Side-chain edits in a minibinder against an FCP1 homology domain

The binder covered a mixed surface on an FCP1 homology domain-containing protein from Burkholderiales, where a helical stretch bearing aromatic and aliphatic side chains adjoined loops containing acidic and polar ones. Two helices of the 69-residue minibinder lay across this site. All structures and changes in binding described here were computed, and none was checked by experiment.

Target sequence: MSNRPVILLDFDDVIVLNRPGEFGGFHVPATQVLVEALTEHGAQVVITTSWLRFMMREAFQNLFTNTGLEVLSKNMHDAWEAPQNRGETRAQAIDRWLAAHHRGEPYVILDDELSGTGLLRSVHDRRGRLVLCKENVGLHQGHMAAIRAALSRPSDRRASRRGTTPL

Starting binder: SEEEEEEEELREQAQILLASLIEVMRRIMEVVDDDDDDEDFEKELKELITARKIILSAILQLIKEIAEL

Backbone model:
């Protein structure tokens, strides 16, 4: 069991852009941000993407290795997935994963404004744990400060909810 | 030999990704055959098409690596 920080990672409109007419590939500016945050903090990845409906762990590992993202393949959490059950929202899937596996290590949620709508103004957002990417933009360097802040701060204390105390 | 073992491992990786690609293509055909044009349909189709492109790109990279052995 690792105490390494956790990145809960969506794909579409985070590291994958759905642009017509483009060749297939992860969005490099976004993956550079992700890889830097991952390596800088010794973090591990939990997959939240809808691609969980058609890919298993080894498929993601092979995908990452063969698209220049081997560091993600090597740093997947033992509990590597947070799939949405039928009728669940993204926020419910993440809450279920955290309830089962989170042990106080720092974490950040990387999602987009559409699939991550239920996370906006959630406890995760108020605790500084949420990065919502805009459609067709994805992760960029402007997100790095928030990612670093989340991954550097333990999440198990009441004090980490400073924004919700009486101020 | 080491080259034969490496080639077999790369082919196995490609087979795993090919299974994912086949599932994506099956889902694309289901979405297209449904003929439902609501907003969720269009978003799902775009995401599946993008996943297809990325999975295929990884398979092509594996084929290239096998050819270079």
């Amino acid at each position: 069991m690792s105490n390494r920080p956790v990145i809960l990672l969506d794909f579409d409109d985070v590291i994958v852009l759905n642009r017509p007419g483009e060749f297939g590939g992860f969005h490099v500016p976004a993956t550079q941000v992700l890889v830097e945050a991952l390596t800088e903090h010794g973090a591990q990845v939990v997959i939240t993407t809808s691609w969980l409906r058609f890919m298993m762990r080894e498929a993601f590992q092979n995908l990452f290795t063969n698209t220049g993202l081997e560091v993600l393949s090597k740093n997947m959490h033992d509990a590597w997935e947070a799939p949405q059950n039928r009728g669940e929202t993204r926020a419910q899937a993440i809450d279920r994963w955290l309830a089962a596996h989170h042990r106080g290590e720092p974490y950040v949620i990387l999602d987009d404004e559409l699939s991550g709508t239920g996370l906006l103004r959630s406890v995760h957002d108020r605790r500084g744990r949420l990065v919502l990417c805009k459609e067709n933009v994805g992760l960029h360097q402007g997100h790095m400060a928030a990612i670093r802040a989340a991954l550097s701060r333990p999440s198990d204390r009441r004090a980490s909810r400073r924004g919700t105390t009486p101020l | 030999s080491e080259e034969e073992e490496e080639e077999e491992e790369l082919r196995e990786q490609a087979q795993i990704l090919l299974a994912s690609l086949i599932e994506v293509m099956r889902r694309i055909m289901e979405v297209v055959d449904d003929d439902d044009d609501d907003e969720d349909f269009e978003k799902e189709l775009k995401e599946l098409i993008t996943a297809r492109k990325i999975i295929l790109s990884a398979i092509l990279q594996l084929i290239k690596e096998i050819a270079e052995l």

Each step was applied to the parent, the best design up to that point. Edited residues belong to the binder, and their contact partners to the target.

Step 1 combined L17->F, E44->S, L48->A and I55->V. L17 had rested against target A59, N62 and L63, L48 against F54 and I55 against M55, while E44 grazed R53. The modelled interface deteriorated sharply. F17 lay against target N62, T65 and N66, and S44 hydrogen-bonded to R53, but A48 and V55 lost their hydrophobic partners. Binder Q13 also lost its contacts. The smaller side chains probably left gaps, while the ring may have displaced the first helix.

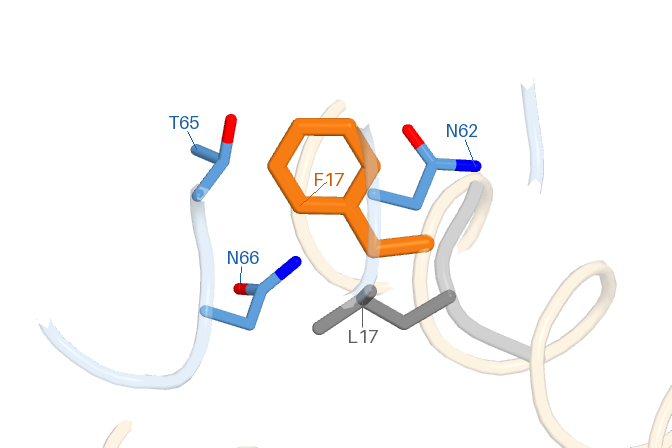
L17->F beside target N62, T65 and N66, the old binder laid onto the new pose, with old side chains gray, new ones orange and target residues blue. In every panel, a dashed line is a polar contact in that particular model; the discussion ignores those that don't recur across predictions.

Step 2 applied Q13->N, E23->N, E44->D and S57->Q to the starting design. Q13 had touched target N62 and hydrogen-bonded to N66, E23 met F54, E44 grazed R53, and S57 bonded to the G24 backbone. The modelled interface deteriorated. N13 no longer reached target N66, D44 had no steady partner, and Q57 exchanged the backbone bond for contact with F23. The lost hydrogen bonds may have contributed.

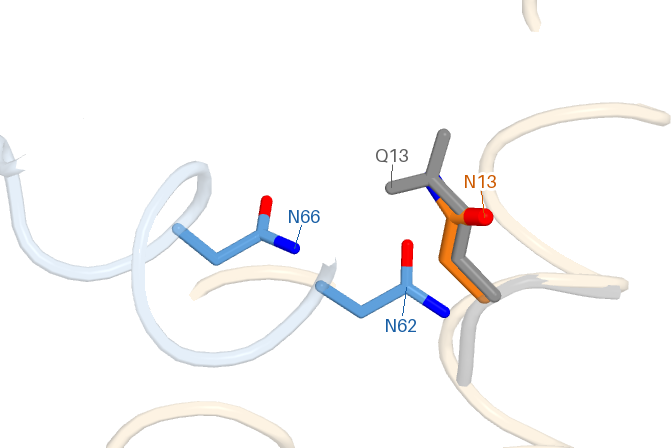
Q13->N beside target N62 and N66.

Step 3 paired K43->R with E47->N. K43 had lain against target L114, and E47 against the similarly charged D12. The modelled interface improved, and the variant became the parent. R43 kept the L114 contact and formed salt bridges with target D13 and D112, while N47 stayed beside D12 and hydrogen-bonded to N18. Both edits plausibly suited this acidic pocket, since a guanidinium group can bridge carboxylates and a neutral amide avoids repelling them.

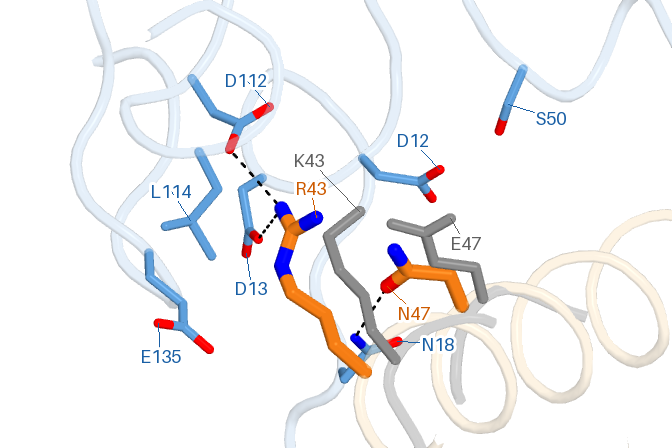
K43->R and E47->N among target D12, D13, N18, D112 and L114.

Step 4 introduced E23->Q, R43->K, L48->G and I54->V. E23 and L48 had touched target F54, R43 bridged D13 and D112, and I54 nestled among V16, G24, G25, F26, W51 and L63. The result was a poorer modelled interface. The pose shifted, K43 held no steady contact, Q23 and G48 only skimmed target F54, and V54 lost G24. Lost salt bridges and thinner packing were both likely causes.

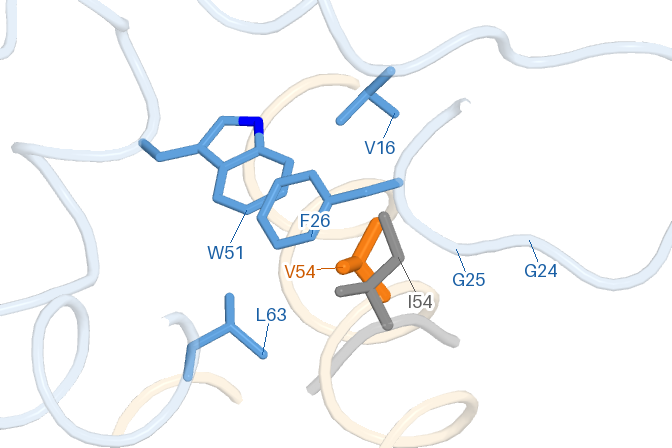
I54->V among target V16, G24, G25, F26, W51 and L63.

Step 5 comprised I16->V, R27->L, I55->L and A58->T. I16 had contacted target E58 and A59, R27 sat near the likewise positive R53, I55 met F54 and M55, and A58 brushed L63, N66 and T67. The modelled interface improved, and all four edits were carried forward. V16 and L55 kept the same partners, L27 settled against target R53 and F54, and T58 reached L63. Binder E44 also gained a salt bridge to target R53. Replacing repulsion with hydrophobic contact probably helped, although no edit was isolated.

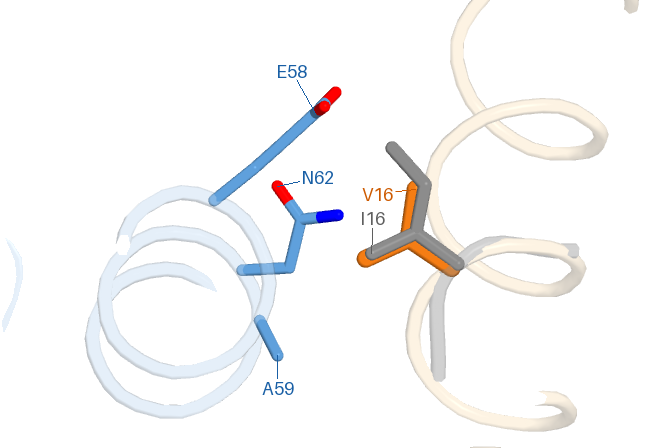
I16->V beside target E58, A59 and N62.

In step 6 the edits were E23->K, L27->M, L48->R and K53->F. The first three positions had all touched target F54, L27 also met R53, and K53 lay lightly along E22, F23 and G24. A large deterioration of the modelled interface followed, and the binder could not be placed reliably. No new contacts could be read, though a charged arginine may have been unsuitable beside the target's aromatic ring.

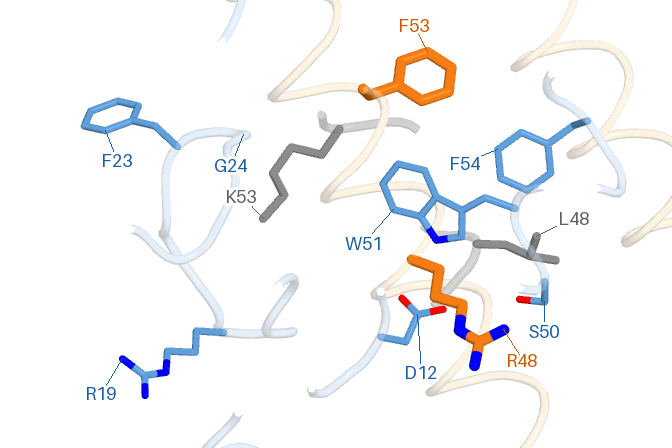
K53->F and L48->R laid onto the parent's pose, near target F23, G24, W51 and F54.

Step 7 joined L48->N to T50->A. L48 had leaned on target F54, and T50 hydrogen-bonded to N18. The modelled interface deteriorated severely, leaving the binding position uncertain. Asparagine offers little hydrophobic surface and alanine lacks a hydroxyl, so the second helix may have lost both attachments.

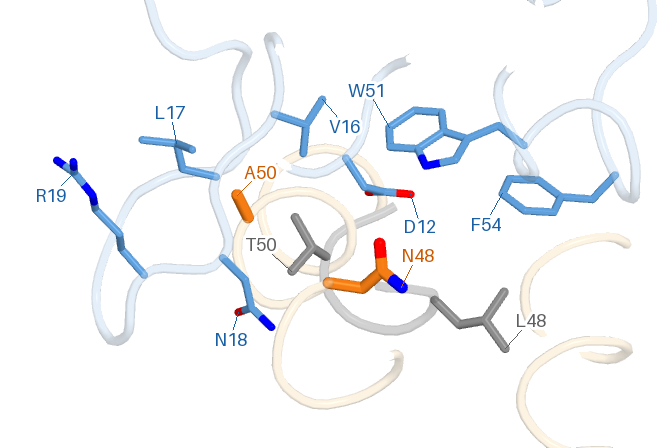
T50->A and L48->N laid onto the parent's pose, near target N18, W51 and F54.

Step 8 made E12->L, L27->M, L48->V and K53->Q. E12 had been at the fringe of target N62, L27 met R53 and F54, L48 met F54, and K53 skirted E22 to G24. Here the modelled interface deteriorated. M27 retained its partners and Q53 grazed target G24, but L12 and V48 had no lasting contact, and binder S57 lost its backbone bond to G24. Valine was probably too short to reach target F54.

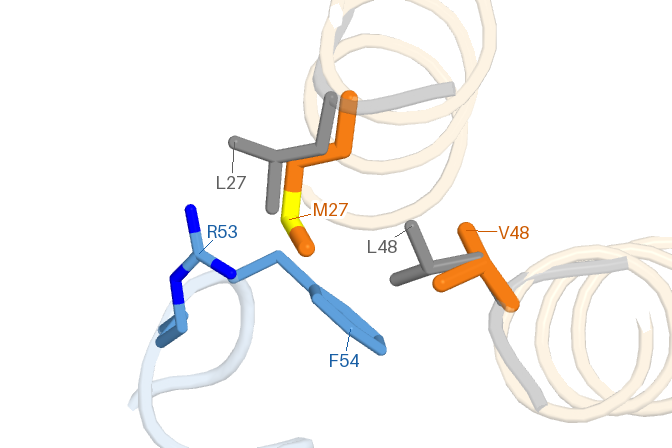
L27->M and L48->V beside target R53 and F54.

Step 9 coupled R43->Y with L48->I. R43 had engaged target D13, D112 and L114, and L48 the ring of F54. The pair gave a worse modelled interface. Y43 kept those partners, but with hydrogen bonds in place of salt bridges, and I48 lost target F54. A new salt bridge from binder K46 to target E135 did not compensate. Charge at 43, side-chain shape at 48, or both appeared to matter.

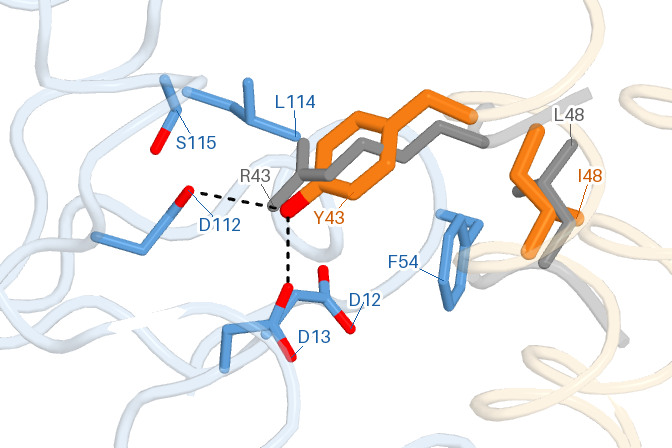
R43->Y and L48->I near target D13, F54, D112 and L114.

Step 10 brought V24->L, K46->Q, A51->Y and L55->M. V24 had contacted target F54, K46 N18, A51 both W51 and F54, and L55 both F54 and M55. The modelled interface deteriorated markedly. L24 kept its partner and Y51 added hydrogen bonds to target D12 and S50, but Q46 drew back from N18 and M55 lost F54. Binder N47 and L48 lost their contacts too, suggesting that the bulky tyrosine propped the helix away.

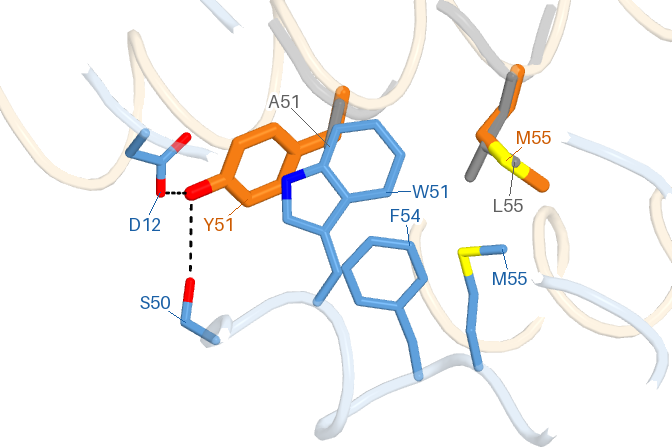
A51->Y and L55->M among target D12, S50, W51, F54 and M55.

Step 11 reversed charges through E8->K and E23->R. E8 had no regular partner, and E23 lay against target F54. The modelled interface was essentially unchanged, so the parent stayed. K8 remained unengaged, while R23 kept the contact and added a hydrogen bond to the target F54 backbone. Binder Q13 lost its backbone bond to target N62, possibly offsetting this.

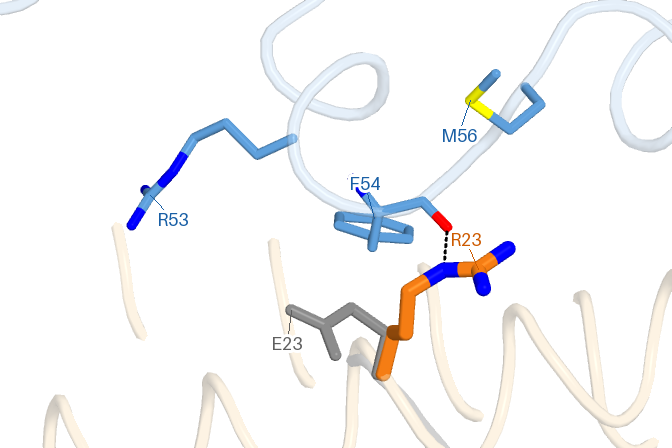
E23->R beside target R53, F54 and M56.

Step 12 combined V16->A, L48->P, A51->L and I54->L. V16 had touched target E58 and A59, L48 F54, A51 W51 and F54, and I54 V16, G24, G25 and W51. The modelled interface fared far worse, with no dependable placement of the binder. Proline may have disrupted the second helix, and leucine at 51 may have crowded the target's aromatic rings.

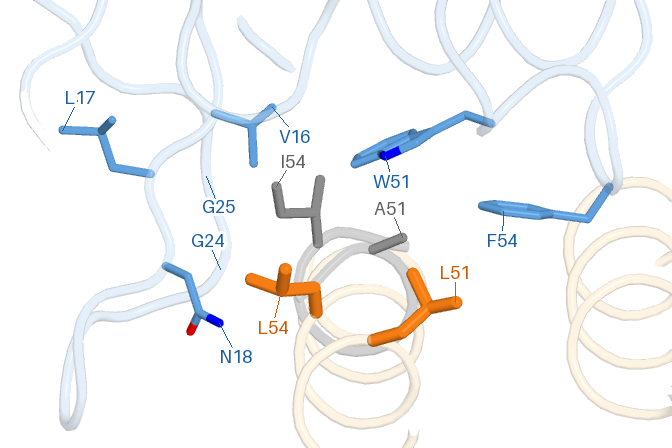
I54->L and A51->L laid onto the parent's pose, near target V16, G24, G25, W51 and F54.

Step 13 applied E7->R, V16->S, K53->A and S57->A. E7 had been unengaged, V16 met target E58 and A59, K53 brushed E22 to G24, and S57 hydrogen-bonded to the G24 backbone. Little changed in the modelled interface, and the edits were not kept. R7 stayed free, S16 traded target A59 for a hydrogen bond to N62, A53 grazed G24, and A57 touched G24 without the bond. These positions seemed tolerant, unless gains and losses cancelled.

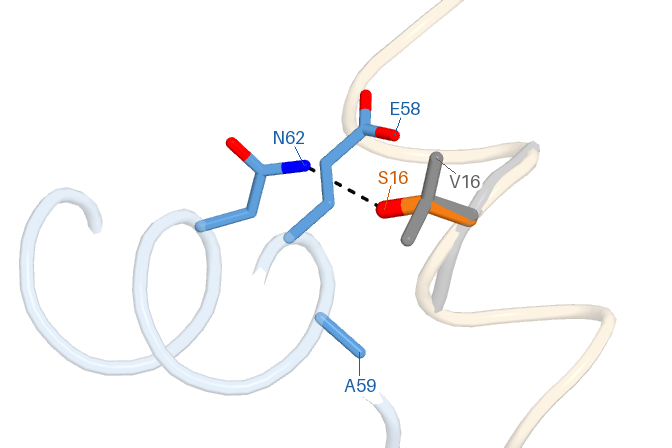
V16->S beside target E58, A59 and N62.

Step 14 introduced S20->T, L27->V, N47->Y and T58->G. S20 had hydrogen-bonded to the target F54 backbone, L27 met R53 and F54, N47 D12, and T58 L63. The modelled interface deteriorated. Y47 added a hydrogen bond to target D13, but T20 gave up the backbone bond for contact with M55 and A59, and G58 scarcely reached L63. Binder V27 and L55 both lost target F54, whose reduced coverage may have outweighed the gains.

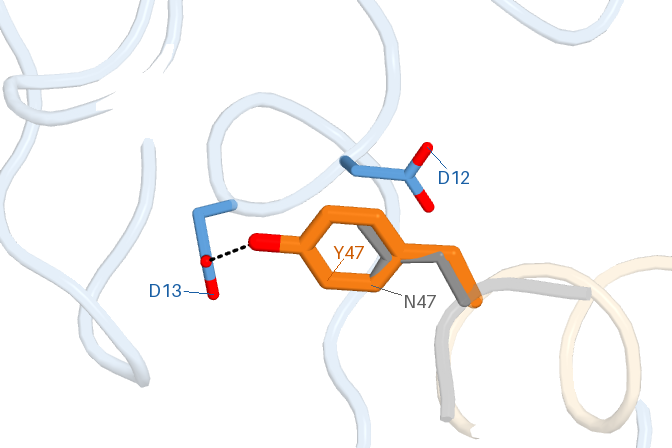
N47->Y beside target D12 and D13.

Step 15 consisted of L27->S, R43->K, L48->E and K53->E. L27 had lain against target R53 and F54, R43 bridged D13 and D112, L48 met F54, and K53 skirted E22 to G24. The deterioration of the modelled interface was large. S27 only grazed target F54, and K43 formed no salt bridges. E48 still touched target F54 and E53 reached F23, but both added negative charge near acidic loops. The aromatic patch and the acidic pocket were probably compromised together.

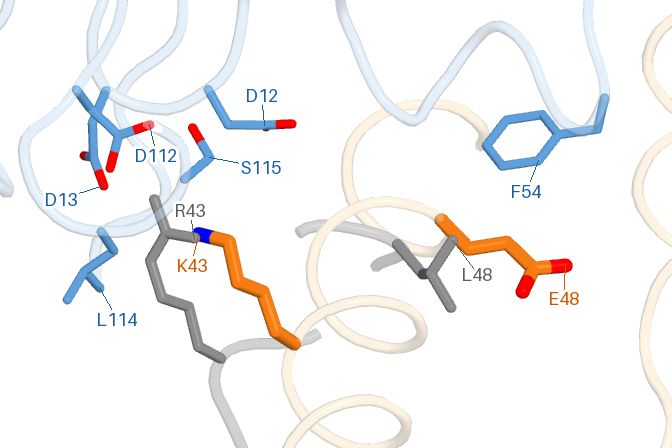
R43->K and L48->E near target D12, D13, F54, D112 and L114.

Step 16 paired E23->R with V32->I. E23 had rested on target F54, and V32 had no steady partner. The modelled interface held level, and the parent was retained. R23 again bonded to the target F54 backbone, while I32 stayed clear. As in step 11, the extra hydrogen bond brought no evident benefit.

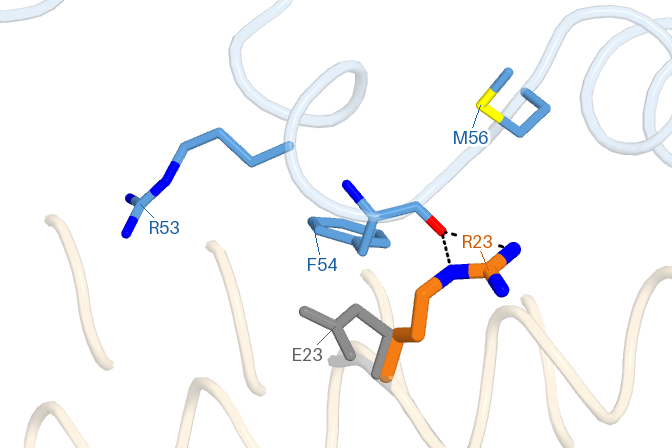
E23->R near target R53, F54 and M56.

The best design overall came from step 5 and carried I16->V, R27->L, K43->R, E47->N, I55->L and A58->T. Its modelled interface was confidently predicted and much improved over the start.

Final binder: SEEEEEEEELREQAQVLLASLIEVMRLIMEVVDDDDDDEDFERELKNLITARKILLSTILQLIKEIAEL

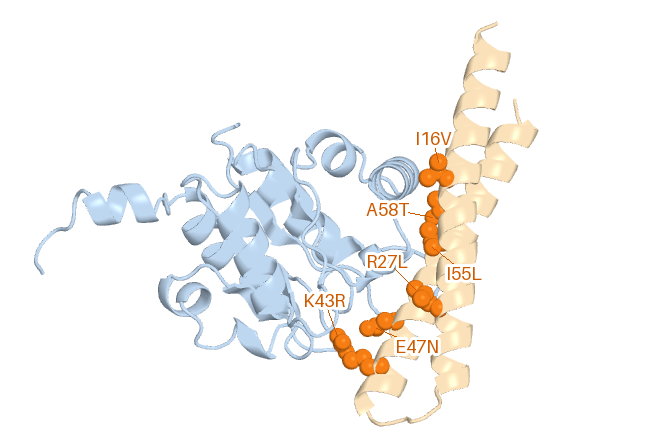
The final complex, with the target pale blue, the binder pale orange and side chains differing from the start as orange spheres.

The predictions favored hydrophobic cover around target W51, F54 and M55, supplied by binder V24, L27, L48, I54 and L55, with a small alanine at 51. Every variant that replaced L48 or enlarged A51 fared worse, although each carried other edits. At the pocket of target D12, D13 and D112, they favored arginine at binder 43, where neither lysine nor tyrosine made salt bridges, and neutral asparagine at 47. Beside target R53, the preferred arrangement was an uncharged L27 and an acidic E44. Binder L17 and T58 covered target L63, while Q13, S20 and T50 supplied hydrogen bonds around the edge, and positions 7, 8, 16, 23, 32, 53 and 57 tolerated some change. The predictions disfavored shortening the side chains around target F54, placing like charges opposite each other, and gaining a hydrogen bond at the expense of existing packing.